The starting design is an antibody Fv modelled against beta-L-arabinobiosidase (hypBA2) from Bifidobacterium longum subsp. longum. Its light chain lies across the target's strands, while its heavy chain mostly meets the adjoining loops. Every structure and outcome here is computed, and none is measured.

Target sequence: TNVDSASKSTTNVAKDADVTGTTYAEKDTNYPAKNAVDGKTVMESFWGTKGSENKTDTLNIKFKDGKQKIDDIRLYFYQSSSSQTISGYAEPANYKLEYQKDDGTWAPIADQVRTPNYAGANYNRIQFTPVETTTIRVTFTPQAGMAVGVKEIEAYNT

Starting design: VH: QVQLVQSGAEVKKPGASVKVSCKAFGYTFTGHGLHWVRQAPGQGLEWVGWINPNSGDTNYAQKFQGRVTMTRDTSISTAYMELSRLRSDDTAVYYCARVRWGYDAFDIWGQGTMVTVSS VL: DIQMTQSPSSVSASVGDRVTIACRASESISSYLNWYQQRPGKAPQLLIYAASRLQSGVPSRFSGSGSGTDFTLTINSLQPEDFATYYCQQSYYYPWTFGGGTKLEIK

Modelled complex:
Amino acid sequence: TNVDSASKSTTNVAKDADVTGTTYAEKDTNYPAKNAVDGKTVMESFWGTKGSENKTDTLNIKFKDGKQKIDDIRLYFYQSSSSQTISGYAEPANYKLEYQKDDGTWAPIADQVRTPNYAGANYNRIQFTPVETTTIRVTFTPQAGMAVGVKEIEAYNT
Amino acid sequence: QVQLVQSGAEVKKPGASVKVSCKAFGYTFTGHGLHWVRQAPGQGLEWVGWINPNSGDTNYAQKFQGRVTMTRDTSISTAYMELSRLRSDDTAVYYCARVRWGYDAFDIWGQGTMVTVSS
Amino acid sequence: DIQMTQSPSSVSASVGDRVTIACRASESISSYLNWYQQRPGKAPQLLIYAASRLQSGVPSRFSGSGSGTDFTLTINSLQPEDFATYYCQQSYYYPWTFGGGTKLEIK
Repeated sequence: TNVDSASKSTTNVAKDADVTGTTYAEKDTNYPAKNAVDGKTVMESFWGTKGSENKTDTLNIKFKDGKQKIDDIRLYFYQSSSSQTISGYAEPANYKLEYQKDDGTWAPIADQVRTPNYAGANYNRIQFTPVETTTIRVTFTPQAGMAVGVKEIEAYNT
Repeated sequence: QVQLVQSGAEVKKPGASVKVSCKAFGYTFTGHGLHWVRQAPGQGLEWVGWINPNSGDTNYAQKFQGRVTMTRDTSISTAYMELSRLRSDDTAVYYCARVRWGYDAFDIWGQGTMVTVSS
Repeated sequence: DIQMTQSPSSVSASVGDRVTIACRASESISSYLNWYQQRPGKAPQLLIYAASRLQSGVPSRFSGSGSGTDFTLTINSLQPEDFATYYCQQSYYYPWTFGGGTKLEIK
């Protein structure tokens, strides 16, 4: 796949990514990790961490077309206040964005500009100094007593 | 100039409560997490908890759960930490600190507020 | 809770020396390790964030390295104003926890 500037603003490279390595969703048959990369931001298509005993859970996103240049991530959270039948979900208290380096180790994504700065209730846009990587991961710390639901994560070269 | 300015020193008896203020200058108060860290005399640093100044949501270290309350007044860009049922081992300097998002580091600290608990 | 073990607890060194301070986490914290300097009677100040990134305004003689569980702060040419206590701190898991500190004394 060509990663030049001509394809930047229109291609979500996270769509249909390999989510193997996601810490909880492999165990939850109701809200699996693939829902976070299926291109849908509707309420009931989300990766959910309800029932997890982990202090944090990590969504792992390996791009299906290999190494990509990205500078723009969009995160969409599920909130239970938007549904009478699905309880216990709120935006995370914190989220950490990392990319995988060529040597297989992980680094925080540099120079992040977050809109909003805190984890916003629904839509979050994170712009950063471009990285070239095959894989990103996002680690979520839930609010006390709550679980995290991710409706979608998107990645762009803008 | 970005800074956090805290209220003055307090002397309290065991069983009382104390409320420390932390006023933010030079940045958008509601856009950054605000944490509280304490340091007993001659000791290291201990995290107390944090508040999201936009939503008012809080997270406390389990050690302080039930005794600490963190609040804020967004109209005056001020955060508060109230610690109740004080004991002598609560004697410490209490700092407020702003979090640098993305890396989660304390990039701005208040000057500290000494709270002394003695009979 | 993540235990942060810092060594040595104190060190005496001369102006111009290279000083190395170690910090070890009880489990992996990726690169979410910060270093602070605290001069006597003052609030801590951020030196290094994300294990190796230098905070704006901090002299280049300070550097950090490591990932996972083992981290190092290095001061390459010790200056008189570097006399202080240094703390490492992890921000990967709540509660955020600090190392026990390293007091640097100038000979």

Numbering runs sequentially along each chain. Light-chain Y32 rests against target K96, E98 and P108, and heavy-chain D104 forms a salt bridge with that same lysine. Heavy-chain W101 leans on target R114, N117 and Y118. This design is the first baseline, and any variant that improves on the baseline replaces it.

Would heavy-chain G33A and light-chain Y92W be worth keeping? Yes, predicted binding improves, and both enter the baseline. Light-chain Y92 touches only target K96, whereas the broader tryptophan also covers target E98 and T139. Heavy-chain A33 grazes target Y118, where glycine has no lasting contact. Wider coverage of the strands is a plausible cause, though the two substitutions are not tested separately.

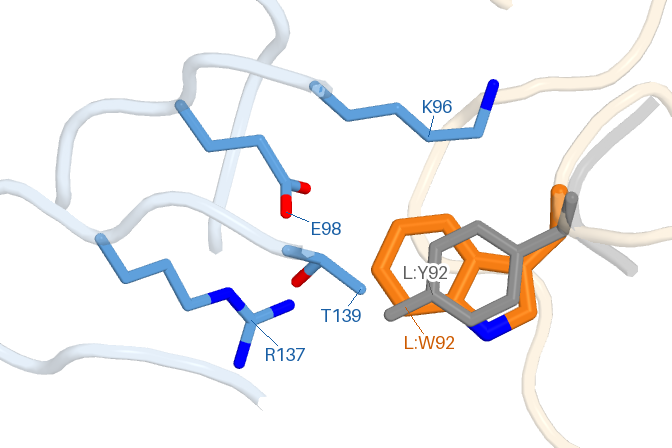
Light-chain Y92W, with the old side chain in gray, the new one in orange, and target K96, E98, R137 and T139 in blue. Each close-up shows one of several predicted models, with close polar atoms joined by dashes; only those that persist from model to model count as bonds in the text.

Would light-chain Y32W disrupt binding to the target? No, predicted binding looks undisturbed, and the baseline keeps tyrosine. Either ring lies against target K96, E98 and P108. Tryptophan adds a hydrogen bond to target E98, but light-chain S31 leaves target P108 and heavy-chain N52 leaves target Y118, so gains and losses may cancel.

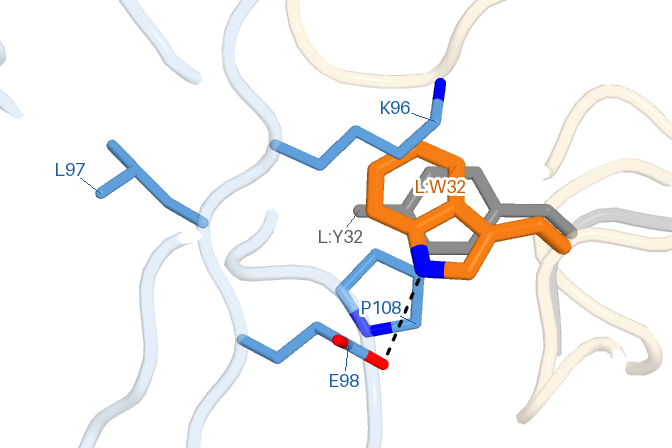
Light-chain Y32W beside target K96, L97, E98 and P108.

Does binding rise after heavy-chain N59Y? Yes, it is predicted to rise, and this variant becomes the baseline. The asparagine has no stable partner, while the longer tyrosine reaches target A93, whose methyl group suits an aromatic face. Farther away, light-chain E27 gains a salt bridge with target K55, so some of the benefit may be indirect.

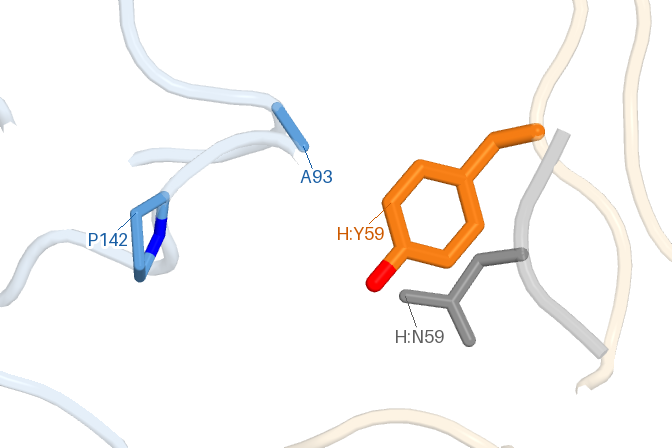
Heavy-chain N59Y beside target A93 and P142.

If heavy-chain N52F and light-chain Y93D were adopted, would they be worth keeping? No, predicted binding declines sharply, and both are dropped. Heavy-chain F52 keeps the contact with target Y118 and adds target N117. Light-chain D93 makes a salt bridge with target K55 but gives up the ring's packing against target K55, T56 and T141. Heavy-chain Y103 also loses its hold on target D111. The new charge pair may be poor compensation, or the bulkier heavy-chain residue may shift the fit.

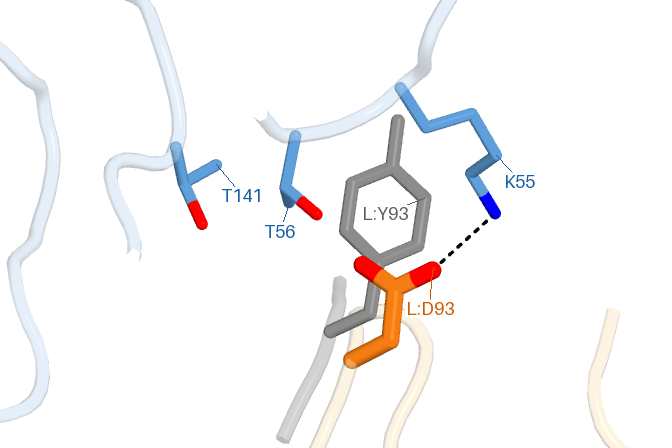
Light-chain Y93D beside target K55, T56 and T141.

Would heavy-chain D57N and Y59N, together with light-chain W96Y, disrupt binding? No, computed binding is about the same, so the baseline stands. Light-chain Y96 hydrogen-bonds to target K96, where tryptophan has no regular contact. Heavy-chain N59 only brushes target A93, and heavy-chain position 57 stays unengaged. The new polar contact may offset the lost ring packing.

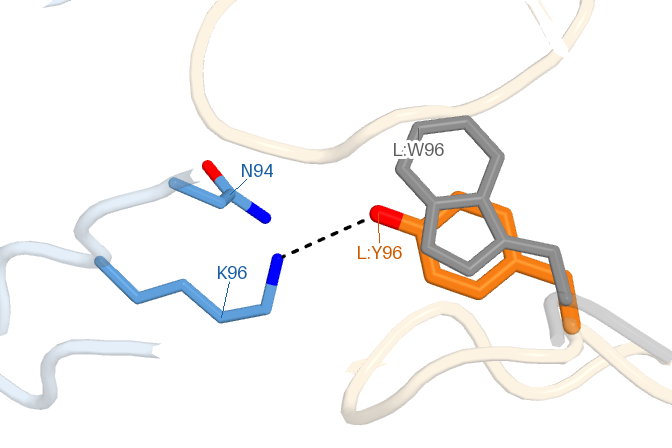
Light-chain W96Y beside target N94 and K96.

Does binding rise after heavy-chain D104Q with light-chain Y32M and Y93Q? No, predicted binding falls steeply, and none is kept. Together they remove the charge paired with target K96, the ring over target K96, E98 and P108, and the ring against target K55, T56 and T141. This variant cannot be placed reliably on the target, so its new contacts are unknown and no single substitution can be blamed.

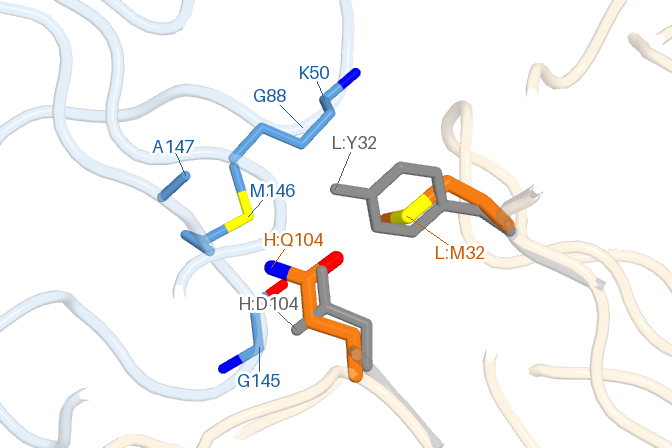
Heavy-chain D104Q and light-chain Y32M, with the old binder laid onto the new pose, near target K50, G88, G145, M146 and A147.

Would heavy-chain A33G, D57N and Y59N be worth adopting? Not especially; predicted binding barely changes, and the baseline stays. Heavy-chain position 33 has no firm contact with either residue. Heavy-chain N59 lets go of target A93, while heavy-chain N57 finds a hydrogen bond to target Q143 that the aspartate lacks, perhaps an even trade.

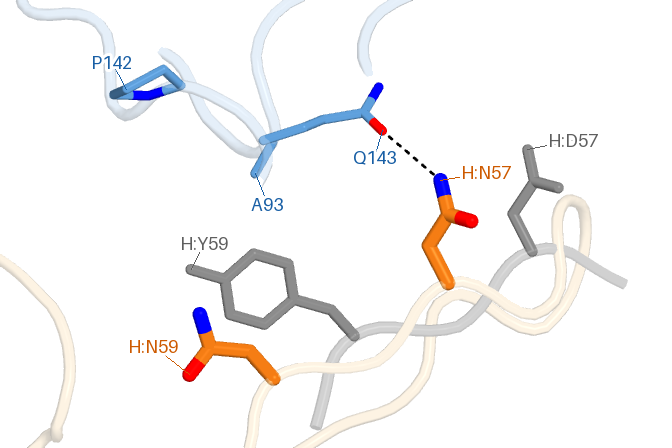
Heavy-chain D57N and Y59N beside target A93, P142 and Q143.

Would heavy-chain Y59N with light-chain Y93T and W96Y disrupt binding? No, the combination enhances predicted binding, and all three substitutions pass into the baseline. Each new side chain makes only glancing contact: heavy-chain N59 with target A93 and A144, light-chain T93 with target K55 and T56, and light-chain Y96 with target N94 and K96. The first two replace rings that pack there.

Elsewhere, heavy-chain W50 settles on target A93 and heavy-chain Y103 hydrogen-bonds to the backbone of target I109. However, heavy-chain D104 loses its salt bridge, and heavy-chain D57 approaches the like charge of target E91. The interface may be reseating as a whole, but the contacts do not clearly explain the gain.

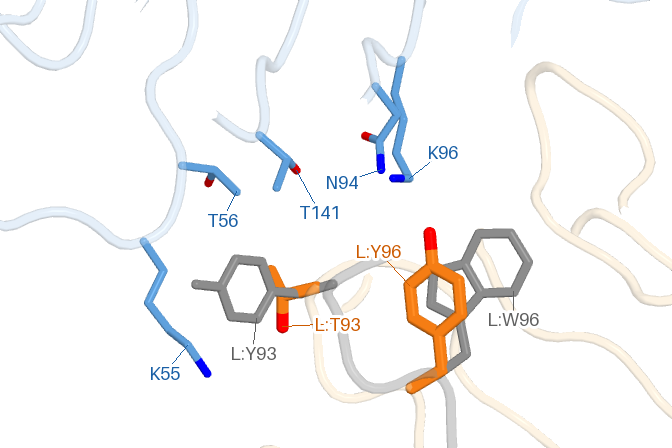
Light-chain Y93T and W96Y beside target K55, T56, N94, K96 and T141.

Does binding rise after heavy-chain D57N, V99L and R100Y? No, it stays flat in the prediction, leaving the baseline unchanged. Heavy-chain N57 removes the like-charge pairing with target E91 and skims target Q143, while the other two positions have no lasting contact before or after. Heavy-chain D104 regains its salt bridge, but light-chain R53 loses one with target D111 and heavy-chain W50 leaves target A93, which may erase any benefit.

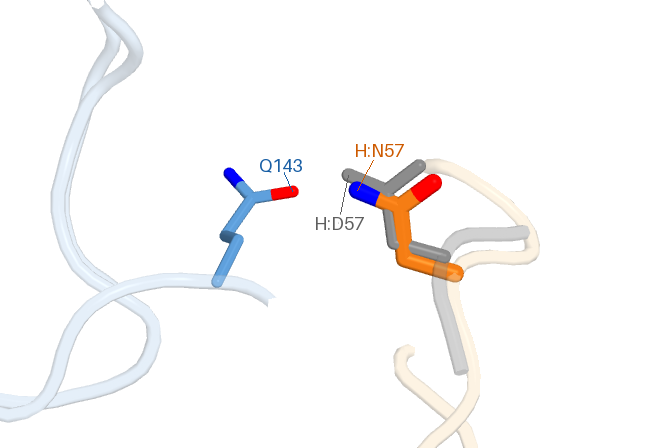
Heavy-chain D57N beside target Q143.

If heavy-chain N52Y, D57N and R100Y were adopted, would they be worth keeping? No, predicted binding declines, so they are set aside. Heavy-chain Y52 meets target Y118 as the asparagine does, but neighbouring heavy-chain N54 loses that contact. Heavy-chain N57 has no partner, and heavy-chain Y100 just reaches target Q112. Those two substitutions also appear in the preceding neutral variant, so suspicion falls on the ring at heavy-chain position 52, although it is not isolated.

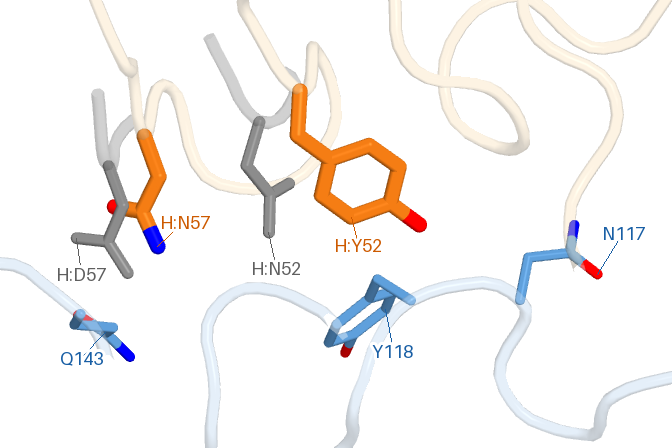
Heavy-chain N52Y and D57N beside target N117, Y118 and Q143.

Would heavy-chain W101H disrupt binding to the target? No, modelled binding looks undisturbed, and tryptophan remains in the baseline. Histidine still sits against target N117 and Y118 and adds a hydrogen bond to the former's backbone, while light-chain R53 loses its salt bridge. This target loop apparently does not need a ring as large as tryptophan's.

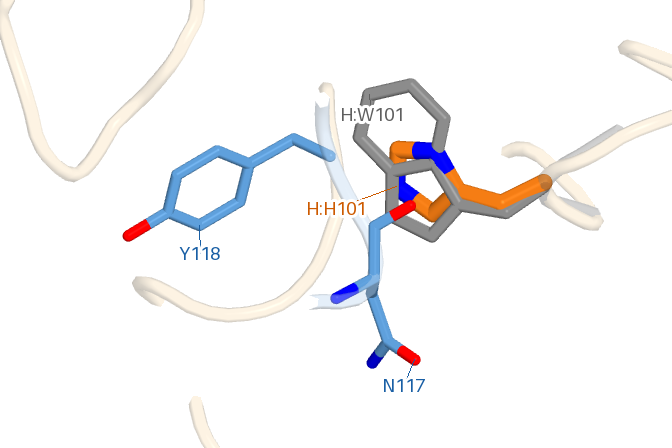
Heavy-chain W101H beside target N117 and Y118.

Does binding rise after heavy-chain V99I and W101Y? Yes, it is expected to rise, and both join the baseline. Tyrosine preserves the packing against target N117 and Y118, and isoleucine, like valine, has no steady partner on the target. New hydrogen bonds link heavy-chain H32 to target N117 and heavy-chain Y103 to the backbone of target Q112. The slimmer ring, the isoleucine or both may help the surrounding loops settle.

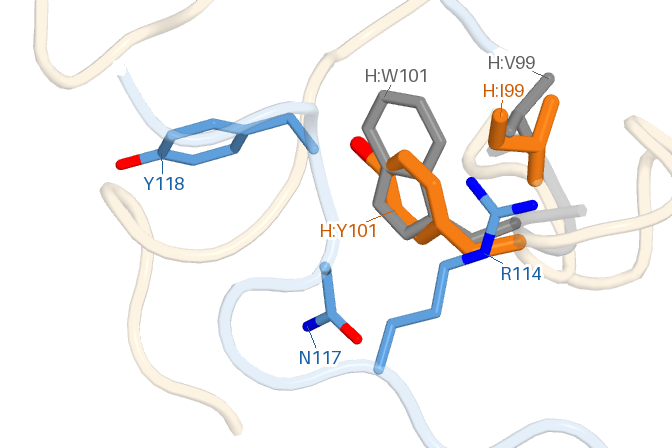
Heavy-chain W101Y and V99I with target R114, N117 and Y118.

Would heavy-chain D57N, I99L and Y101W be worth keeping? No, predicted binding declines, and the baseline holds. Heavy-chain N57 trades the like charge of target E91 for a hydrogen bond to target Q143, and tryptophan extends its packing to target N94. Heavy-chain L99 stays out of contact. Yet the hydrogen bonds from heavy-chain T30 and H32 to target Y118 and N117 disappear, suggesting that the fit around this loop matters more than the added contacts.

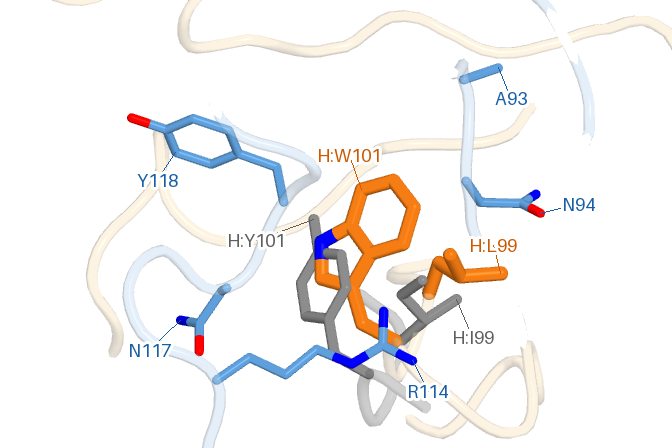
Heavy-chain Y101W and I99L with target A93, N94, R114, N117 and Y118.

Would light-chain S91W disrupt binding? Yes, predicted binding is severely disrupted, and serine stays. The backbone hydrogen bond to target K96 survives, and the new ring even presses against that lysine. Across the interface, though, heavy-chain Y101 loses target Y118 and heavy-chain H32 loses its bond to target N117, as other contacts form. The added bulk probably pushes the heavy-chain loops into a poorer arrangement.

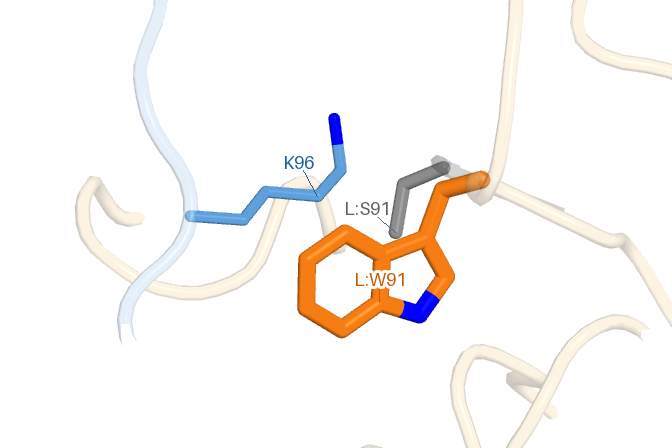
Light-chain S91W beside target K96.

Does binding rise after light-chain Y96Q? No, it is predicted to fall, so the baseline keeps tyrosine. In the baseline, that tyrosine hydrogen-bonds to target N94, whereas the shorter, more flexible glutamine finds no lasting partner. Heavy-chain W50 and N52 also lose their packing against target A93 and Y118. The ring may both position its hydroxyl and brace the neighbouring heavy chain.

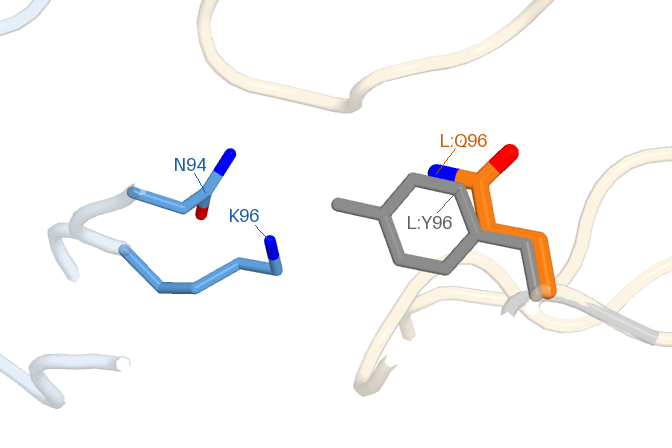
Light-chain Y96Q beside target N94 and K96.

The best design overall carries heavy-chain G33A, V99I and W101Y with light-chain Y92W, Y93T and W96Y. It is predicted to bind far better than the start, and its interface is modelled with confidence.

Final design: VH: QVQLVQSGAEVKKPGASVKVSCKAFGYTFTGHALHWVRQAPGQGLEWVGWINPNSGDTNYAQKFQGRVTMTRDTSISTAYMELSRLRSDDTAVYYCARIRYGYDAFDIWGQGTMVTVSS VL: DIQMTQSPSSVSASVGDRVTIACRASESISSYLNWYQQRPGKAPQLLIYAASRLQSGVPSRFSGSGSGTDFTLTINSLQPEDFATYYCQQSWTYPYTFGGGTKLEIK

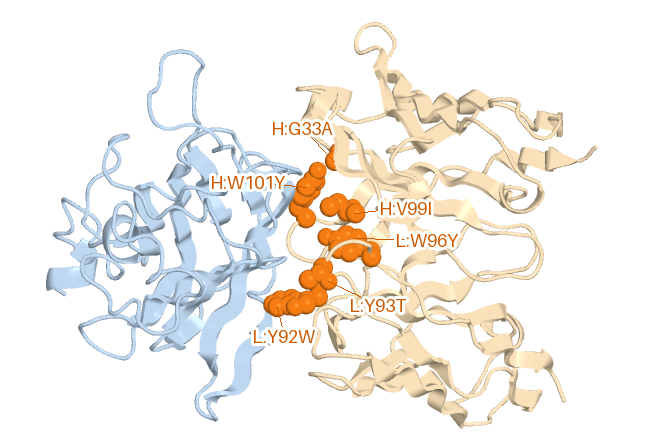
The whole final complex, with the target in pale blue, the binder in pale orange and the side chains that differ from the start as orange spheres.

On this target's strands, the predictions favor aromatic cover: light-chain Y32 over target K96, E98 and P108, and light-chain W92 over target K96 and T139. They also favor tyrosines at light-chain positions 94 and 96, which hydrogen-bond to target N94. At target N117 and Y118, the preferred arrangement is heavy-chain Y101, accompanied by I99 and surrounded by hydrogen bonds from heavy-chain T30, G31, H32 and N54. Heavy-chain Y103 holds the backbone of target I109, D111 and Q112, and a ring from heavy-chain W50 or Y59 suits target A93.

The predictions argue for keeping light-chain position 91 small and, less certainly, for avoiding rings at heavy-chain position 52 and aspartate at light-chain position 93. They also discourage removing several interface rings and charges at once. An added salt bridge or hydrogen bond is no guarantee of better predicted binding, especially when established contacts elsewhere give way.